Q: An aspartate on a target helix faces a run of backbone in a nanobody's CDR3 loop. The target is an ABM domain-containing protein from Acidimicrobiales.

Target sequence: MGFIQVLEIKTSNYGEFEALHEQWLAETTGTRTVVSERICRDRDQPDTYVVIVEFPSYEEAMKNNDLPATATIADGMAAIADQPPTFRNLDLIRTD

Starting nanobody: QVQLQQSGGGLVQAGGSLRLSCAASGRNFWKYIVGWFRQAPGKEREFVGGIKAFDNRTTYADSVRGRFTISRDDAKATVYLQMNSLKPEDTAVYYCATRRANGDGSFDPSLFIWGQGTQVTVSS

Co-folded model of the target and the binder:
């Protein structure tokens, strides 16, 4: 297991967040390099969502980043975000 | 309405470096995408690179990849173009341009508000 990206977004518009994500899934079928994705709502912070995405490697994550549909969803997420998002880019060093 | 003010151009020898700045007026600059473009004499304007609003992802034209770096400082509402290993063919007027993120995902220059341009001249 190679690389994990953790994204935090604050938005009062989960409906549009979900629509953007569904569009991205549809447009990237067969081309995205994501191994798994988990979308979570923060229990302690209102309107706060955390996306945990696993890729085979940093290189594969960069290929995913270069997909045209990824630029589209990023632009849409910026439009609905209430604060600047945060990203954590993590090398997977151990799985048990 | 966002307005852009550019600075940092000039004359430099081949192999040298310059840093261009593009300062924005207005609030919530973190919601804006910024593209860098250049136009050499007798040439069409070309895309150099850009930086996204949401994830700050950068993209670069092949001719500058590895030599130029785009960064942003949202507290200062400023985007930078760091140009290293400059070549005479990098000589051009450089423009920054911006639009608010709106969900369409494009760097279509017709949607952008443009800076005034700054001359970069690279001597051999």
């Amino acid at each position: 297991m190679g690389f994990i990206q953790v994204l935090e977004i604050k938005t009062s518009n989960y409906g549009e967040f979900e629509a953007l994500h569904e569009q991205w899934l549809a447009e990237t079928t067969g081309t995205r390099t994501v191994v798994s994705e988990r979308i979570c709502r923060d229990r302690d912070q209102p309107d706060t969502y955390v996306v945990i995405v696993e890729f085979p490697s940093y290189e594969e994550a960069m290929k995913n980043n270069d997909l045209p549909a990824t630029a589209t969803i990023a632009d849409g997420m910026a439009a609905i975000a209430d604060q600047p998002p945060t990203f954590r880019n993590l090398d997977l060093i151990r799985t048990d | 309405q966002v307005q852009l003010q550019q600075s940092g151009g000039g004359l430099v020898q081949a192999g040298g470096s310059l840093r261009l700045s593009c300062a924005a007026s207005g609030r919530n600059f973190w919601k804006y995408i910024v593209g860098w473009f250049r136009q050499a004499p007798g040439k069409e304007r070309e895309f150099v690179g850009g930086i996204k609003a949401f994830d700050n992802r950068t993209t670069y034209a092949d001719s500058v990849r590895g030599r130029f770096t785009i960064s942003r400082d949202d507290a200062k509402a400023t985007v930078y173009l760091q140009m290293n290993s400059l070549k005479p063919e990098d000589t051009a007027v450089y423009y920054c341009a911006t639009r608010r993120a709106n969900g369409d995902g494009s760097f279509d220059p017709s949607l952008f508000i443009w800076g005034q341009g700054t001359q970069v001249t690279v001597s051999s």

How do the two meet?

A: That aspartate is D75, numbering each chain sequentially rather than by an antibody scheme. It forms a salt bridge with binder R99 and hydrogen bonds with the backbone of binder N102 through G105. The nanobody's CDR1 and CDR2 cover neighbouring helix, loop and strand residues. Every structure and outcome here is a computed prediction, untested by experiment.

Q: Good or bad for binding: R57->W?

A: Good, by prediction. In CDR2, the arginine rests against target N65. Tryptophan keeps that contact, reaches target M62 and hydrogen bonds to target D66. Its broad ring probably suits the methionine while its NH serves the aspartate. This design becomes the parent sequence, the one further mutations build on.

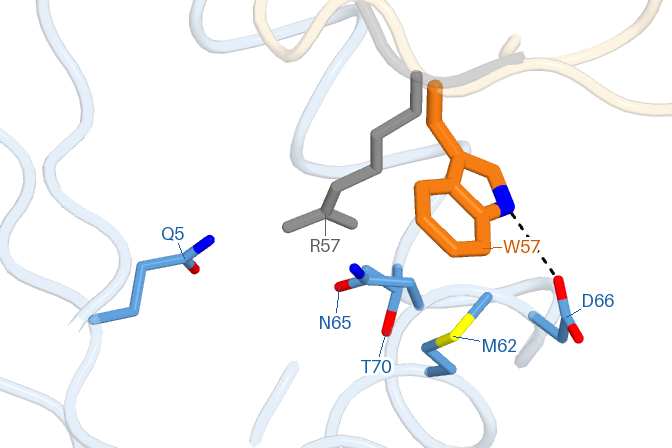
R57->W beside target M62, N65 and D66, with the old side chain gray, the new one orange and target residues blue. Here and below, any dashes link polar atoms that lie close in one sampled model; the text counts only contacts that most of the models share.

Q: Can you tell me whether G105->S damages the interface?

A: Yes, predicted binding suffers. This CDR3 position trades its backbone hydrogen bond to target D75 for contact with target T72. Binder W57 also meets target A71 while losing M62 and its bond to D66. The loop may need glycine's small size or flexibility here.

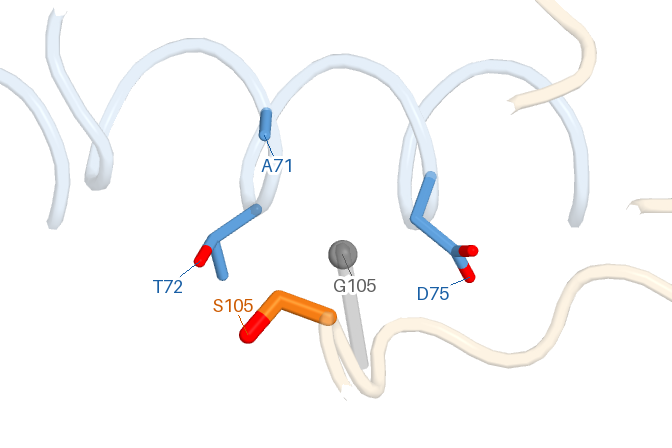
G105->S with target A71, T72 and D75.

Q: Is the N102->S design worse at binding than the parent sequence?

A: Yes, it is predicted to be worse. The CDR3 backbone bond to target D75 survives, and binder K52 gains a hydrogen bond to target N65. However, binder D104 now lies close to D75, and binder W57 loses its bond to target D66. Repulsion between D104 and D75 may contribute.

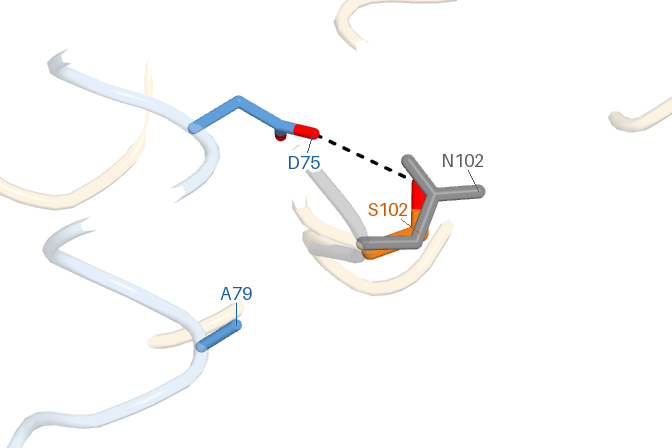
N102->S with target D75 and A79.

Q: Is L111->G good or bad for binding?

A: Neither, as modelled. This CDR3 position makes no lasting contact with the target as leucine or glycine, which may be why it matters little. The parent sequence keeps leucine.

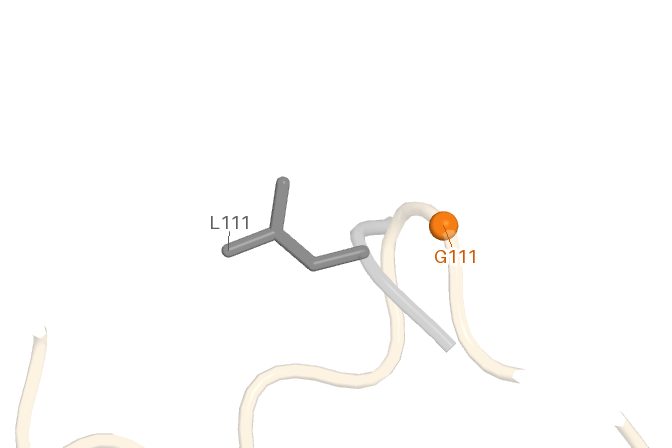
L111->G, with no target residue near enough to draw.

Q: Does A101->G harm the interface?

A: Yes, binding is expected to suffer badly. In CDR3, the alanine sits against target D75 and A78, and with glycine the nanobody has no reliable placement. Removing the methyl group probably costs both a snug contact and some loop stiffness.

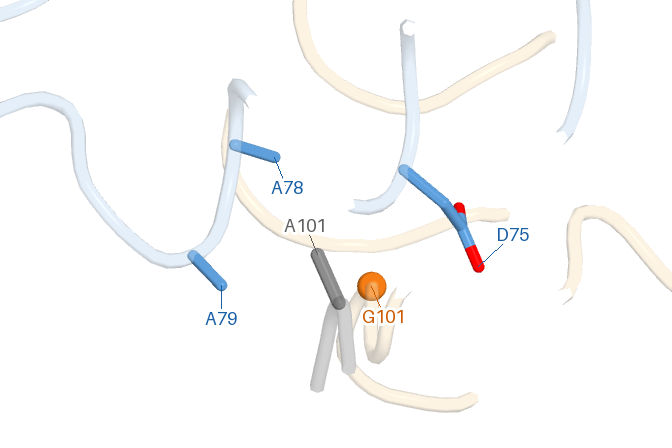
A101->G with target D75, A78 and A79.

Q: Does K31->V bind less well than the parent sequence?

A: Yes, far less well in the prediction. This CDR1 lysine hydrogen bonds to the backbone of target A78, A79 and A81, where a helix ends. Exposed carbonyls at such an end welcome a positive amine. Valine offers none, which may explain why no convincing complex emerges.

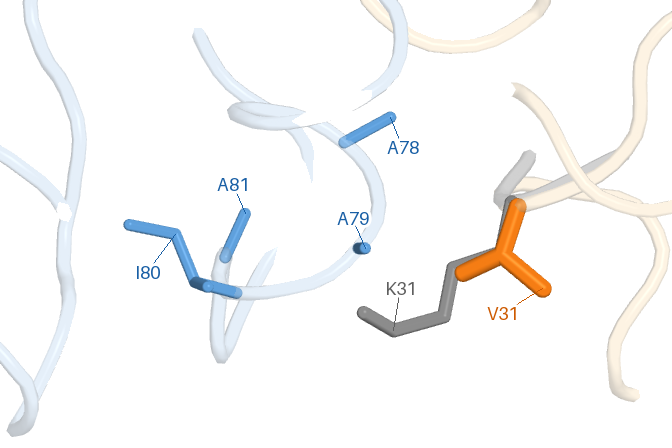
K31->V laid onto the parent sequence's pose, with target A78, A79, I80 and A81.

Q: Good or bad: D55->N?

A: Bad, by prediction. In CDR2, the aspartate lies against target F87. Asparagine instead hydrogen bonds to target N65, and binder W57 loses its bond to target D66. The new bond apparently does not repay those losses.

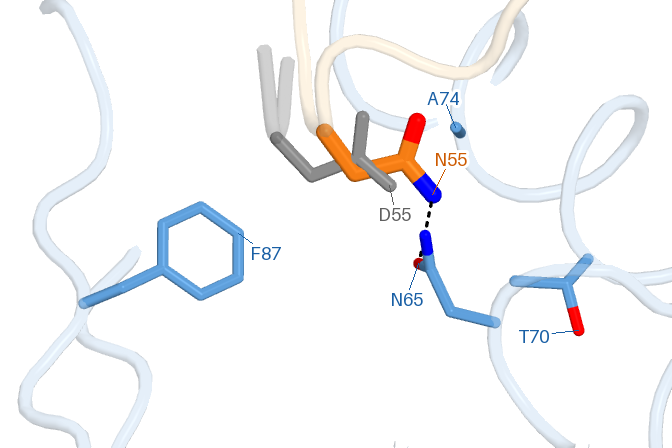
D55->N with target N65, T70, A74 and F87.

Q: Would you say G103->T damages the interface?

A: Yes, modelled binding weakens. Threonine touches target E16 and G76, and its CDR3 neighbours gain contacts with target G76 and A79. But binder positions 103, 104 and 105 lose their backbone bonds to target D75, and binder W57 its bond to target D66. The grip on D75 seems worth more than the added contacts.

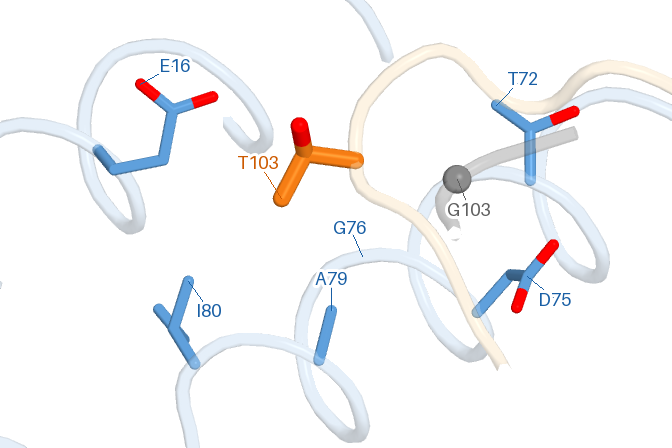
G103->T with target E16, D75, G76 and A79.

Q: Is I33->N a worse binder than the parent sequence?

A: Yes, it is predicted to be far worse. This CDR1 isoleucine only grazes target D75, yet asparagine leaves the binding mode uncertain. So light a contact does not explain the result. Isoleucine might support the binder's own loops.

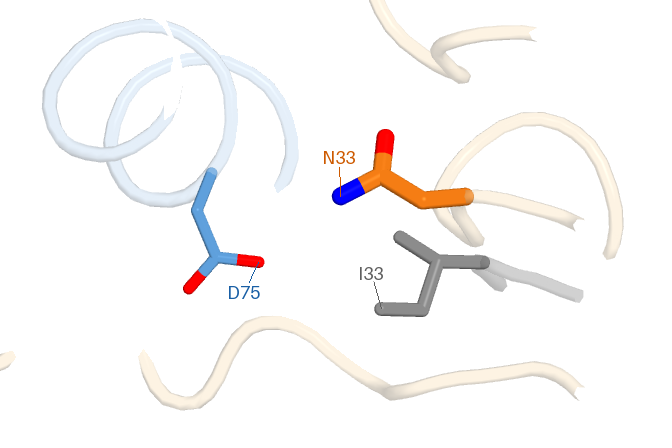
I33->N with target D75.

Q: Is R99->G good for binding, or bad?

A: Very bad, as computed. The CDR3 arginine pairs with target D75, and without it the nanobody finds no dependable position. Glycine cannot form a salt bridge and may also loosen the loop around the aspartate.

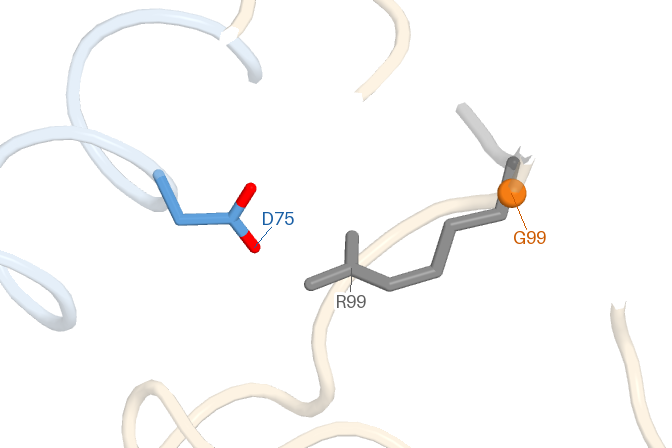
R99->G laid onto the parent sequence's pose, with target D75.

Q: Can you tell me whether A101->P hurts the interface?

A: Yes, predicted binding falls sharply. Alanine's fit against target D75 and A78 gives way to an unsettled complex. Proline restricts the backbone and adds a ring, which may distort CDR3 just before the stretch that holds D75.

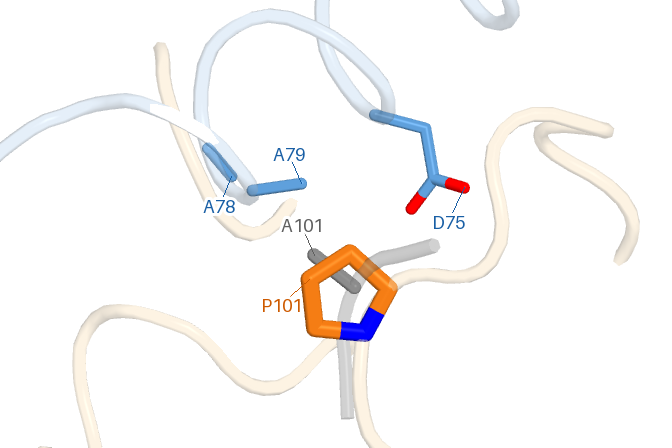
A101->P with target D75, A78 and A79.

Q: Is the G105->M design worse than the parent sequence?

A: Yes, much worse in modelled binding. Methionine lies against target A71, T72 and D75, but the backbone bond to D75 goes. Binder W30 also loses target D82, and binder W57 its bond to target D66. Serine and methionine both break the same D75 bond, suggesting that a side chain here disturbs the loop's fit.

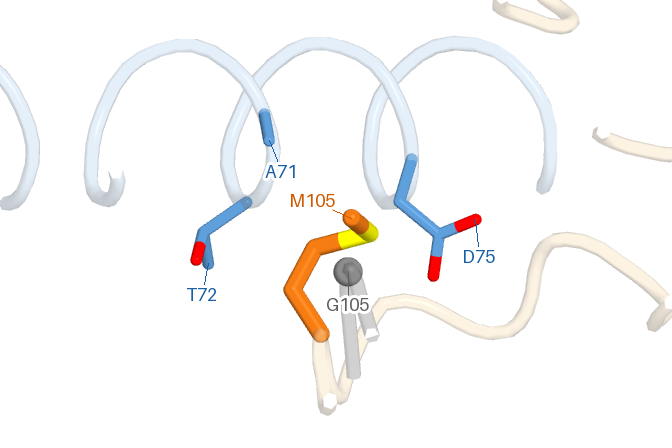
G105->M with target A71, T72 and D75.

Q: Good or bad for binding: G103->L?

A: Bad, the prediction says. Leucine reaches target E16, G76 and A79, and binder K52 bonds to target N65. Yet binder positions 103 and 104 release target D75, and binder W57 again loses its bond to target D66. As with threonine, new packing seems a poor exchange for backbone bonds.

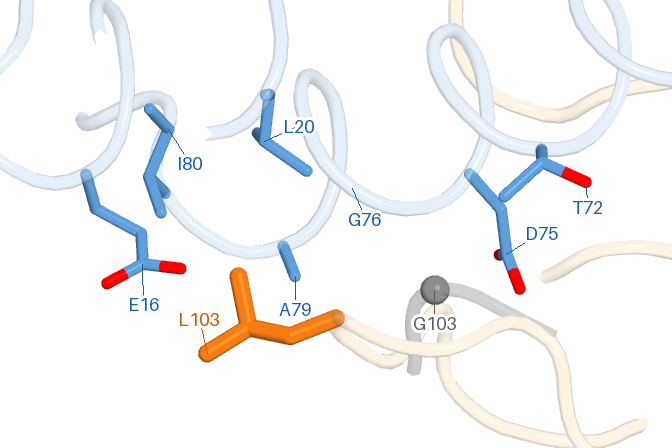
G103->L with target E16, D75, G76 and A79.

Q: Does K31->S damage the interface?

A: Yes, binding is expected to suffer greatly, with no trustworthy placement of the nanobody. Serine can donate a hydrogen bond, but like valine it is short and uncharged. Bonding to the backbone of target A78, A79 and A81 probably takes lysine's reach, its charge, or both.

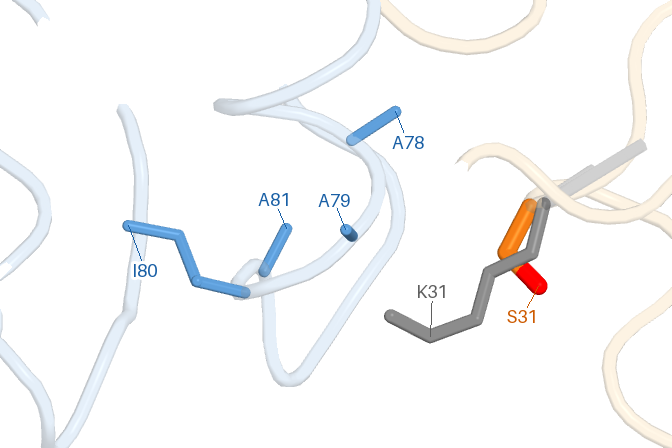
K31->S with target A78, A79, I80 and A81.

Q: Does A101->N bind worse than the parent sequence?

A: Yes, far worse by prediction, and no clear complex forms. Asparagine may be too large or polar for alanine's place against target D75 and A78. Taken with glycine and proline, this suggests a spot fitted closely to a methyl group on an ordinary backbone.

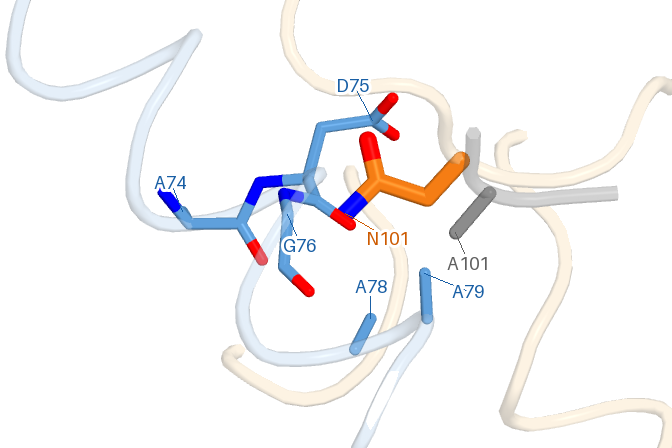
A101->N laid onto the parent sequence's pose, with target D75, A78 and A79.

Q: Is F112->M good or bad?

A: Good for predicted binding. Neither side chain at this CDR3 position keeps in touch with the target, so contacts do not explain the gain. The mutation joins R57->W in the parent sequence.

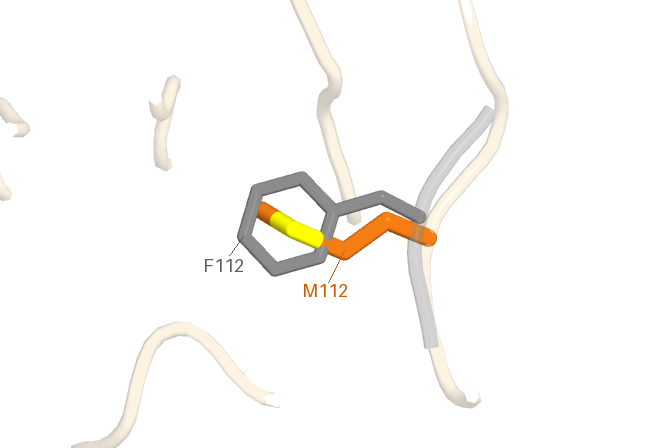
F112->M, with no target residue near enough to draw.

Q: Would you say K52->R harms the interface?

A: No, it is predicted to benefit binding. In CDR2, lysine rests on target A71. Arginine keeps that contact, adds target T70 and A74, and hydrogen bonds to the backbone of target N65. Its longer side chain and flat, donor-rich tip probably let it pack and bond at once. The parent sequence takes this mutation too.

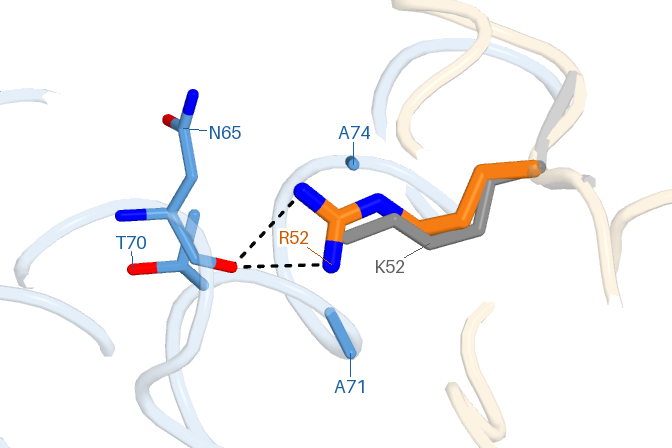
K52->R with target N65, T70, A71 and A74.

Q: Is R52->N worse at binding than this parent sequence?

A: Yes, it is computed to be worse. Asparagine just brushes target A71, giving up target T70, A74 and the backbone bond to N65. That fits the idea that this position rewards reach.

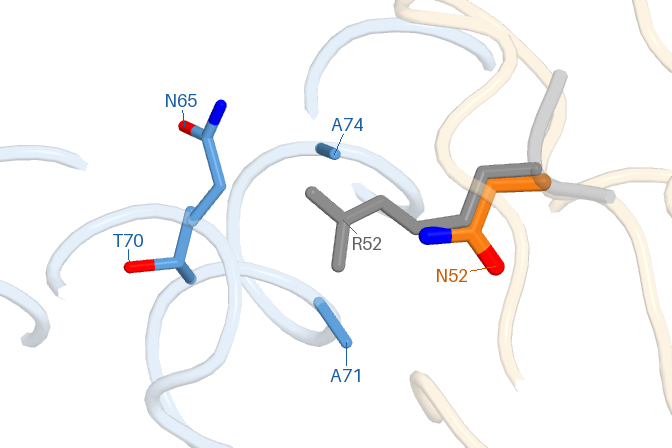
R52->N with target N65, T70, A71 and A74.

Q: Good or bad for binding: W30->L?

A: Very bad, as modelled. The CDR1 tryptophan spreads along the target loop from A81 to P85, whereas leucine only skims P84. Binder K31 also loses its bond to the backbone of target A78. Being hydrophobic seems insufficient here, and the broad ring may also steady the neighbouring lysine.

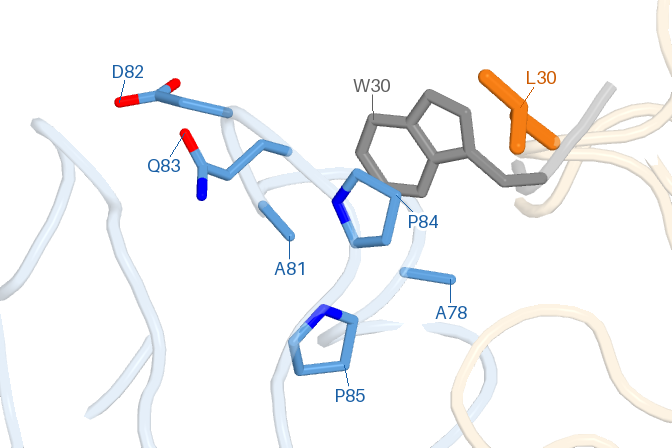
W30->L with target A78 and A81 through P85.

Q: Which design comes out best overall?

A: The one carrying K52->R/R57->W/F112->M. It is predicted to bind far better than the starting nanobody, with a confidently modelled interface.

Its sequence is: QVQLQQSGGGLVQAGGSLRLSCAASGRNFWKYIVGWFRQAPGKEREFVGGIRAFDNWTTYADSVRGRFTISRDDAKATVYLQMNSLKPEDTAVYYCATRRANGDGSFDPSLMIWGQGTQVTVSS

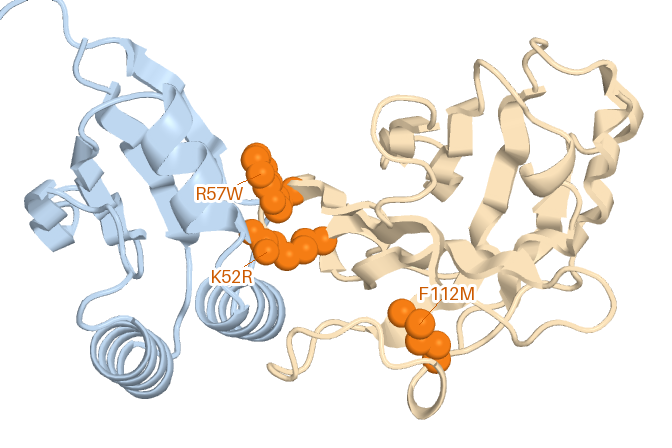
The whole final complex, target pale blue and binder pale orange, with the side chains of K52->R/R57->W/F112->M as orange spheres.

Q: What does this target want from a binder?

A: The predictions favor a CDR3 that cradles target D75, with binder R99 supplying a positive charge and the backbone of N102 through G105 supplying hydrogen bonds. That loop does best with alanine at 101, asparagine at 102 and glycine at 103 and 105.

In CDR1, they favor a broad aromatic at 30 against the target loop and a long, positive side chain at 31 for the end of the target helix. In CDR2, they favor arginine at 52 and tryptophan at 57, each combining packing with a hydrogen bond, and aspartate over asparagine at 55. Binder F54 sits in a hydrophobic patch that includes target L7, I9, M77 and F87, though no mutation tests it. Binder I33 and M112 are preferred for reasons the contacts leave open.

The changes to avoid are shortening binder residues 30, 31, 52 or 99, replacing A101, and adding side chains at 103 or 105 that gain surface contact at the cost of backbone bonds to target D75.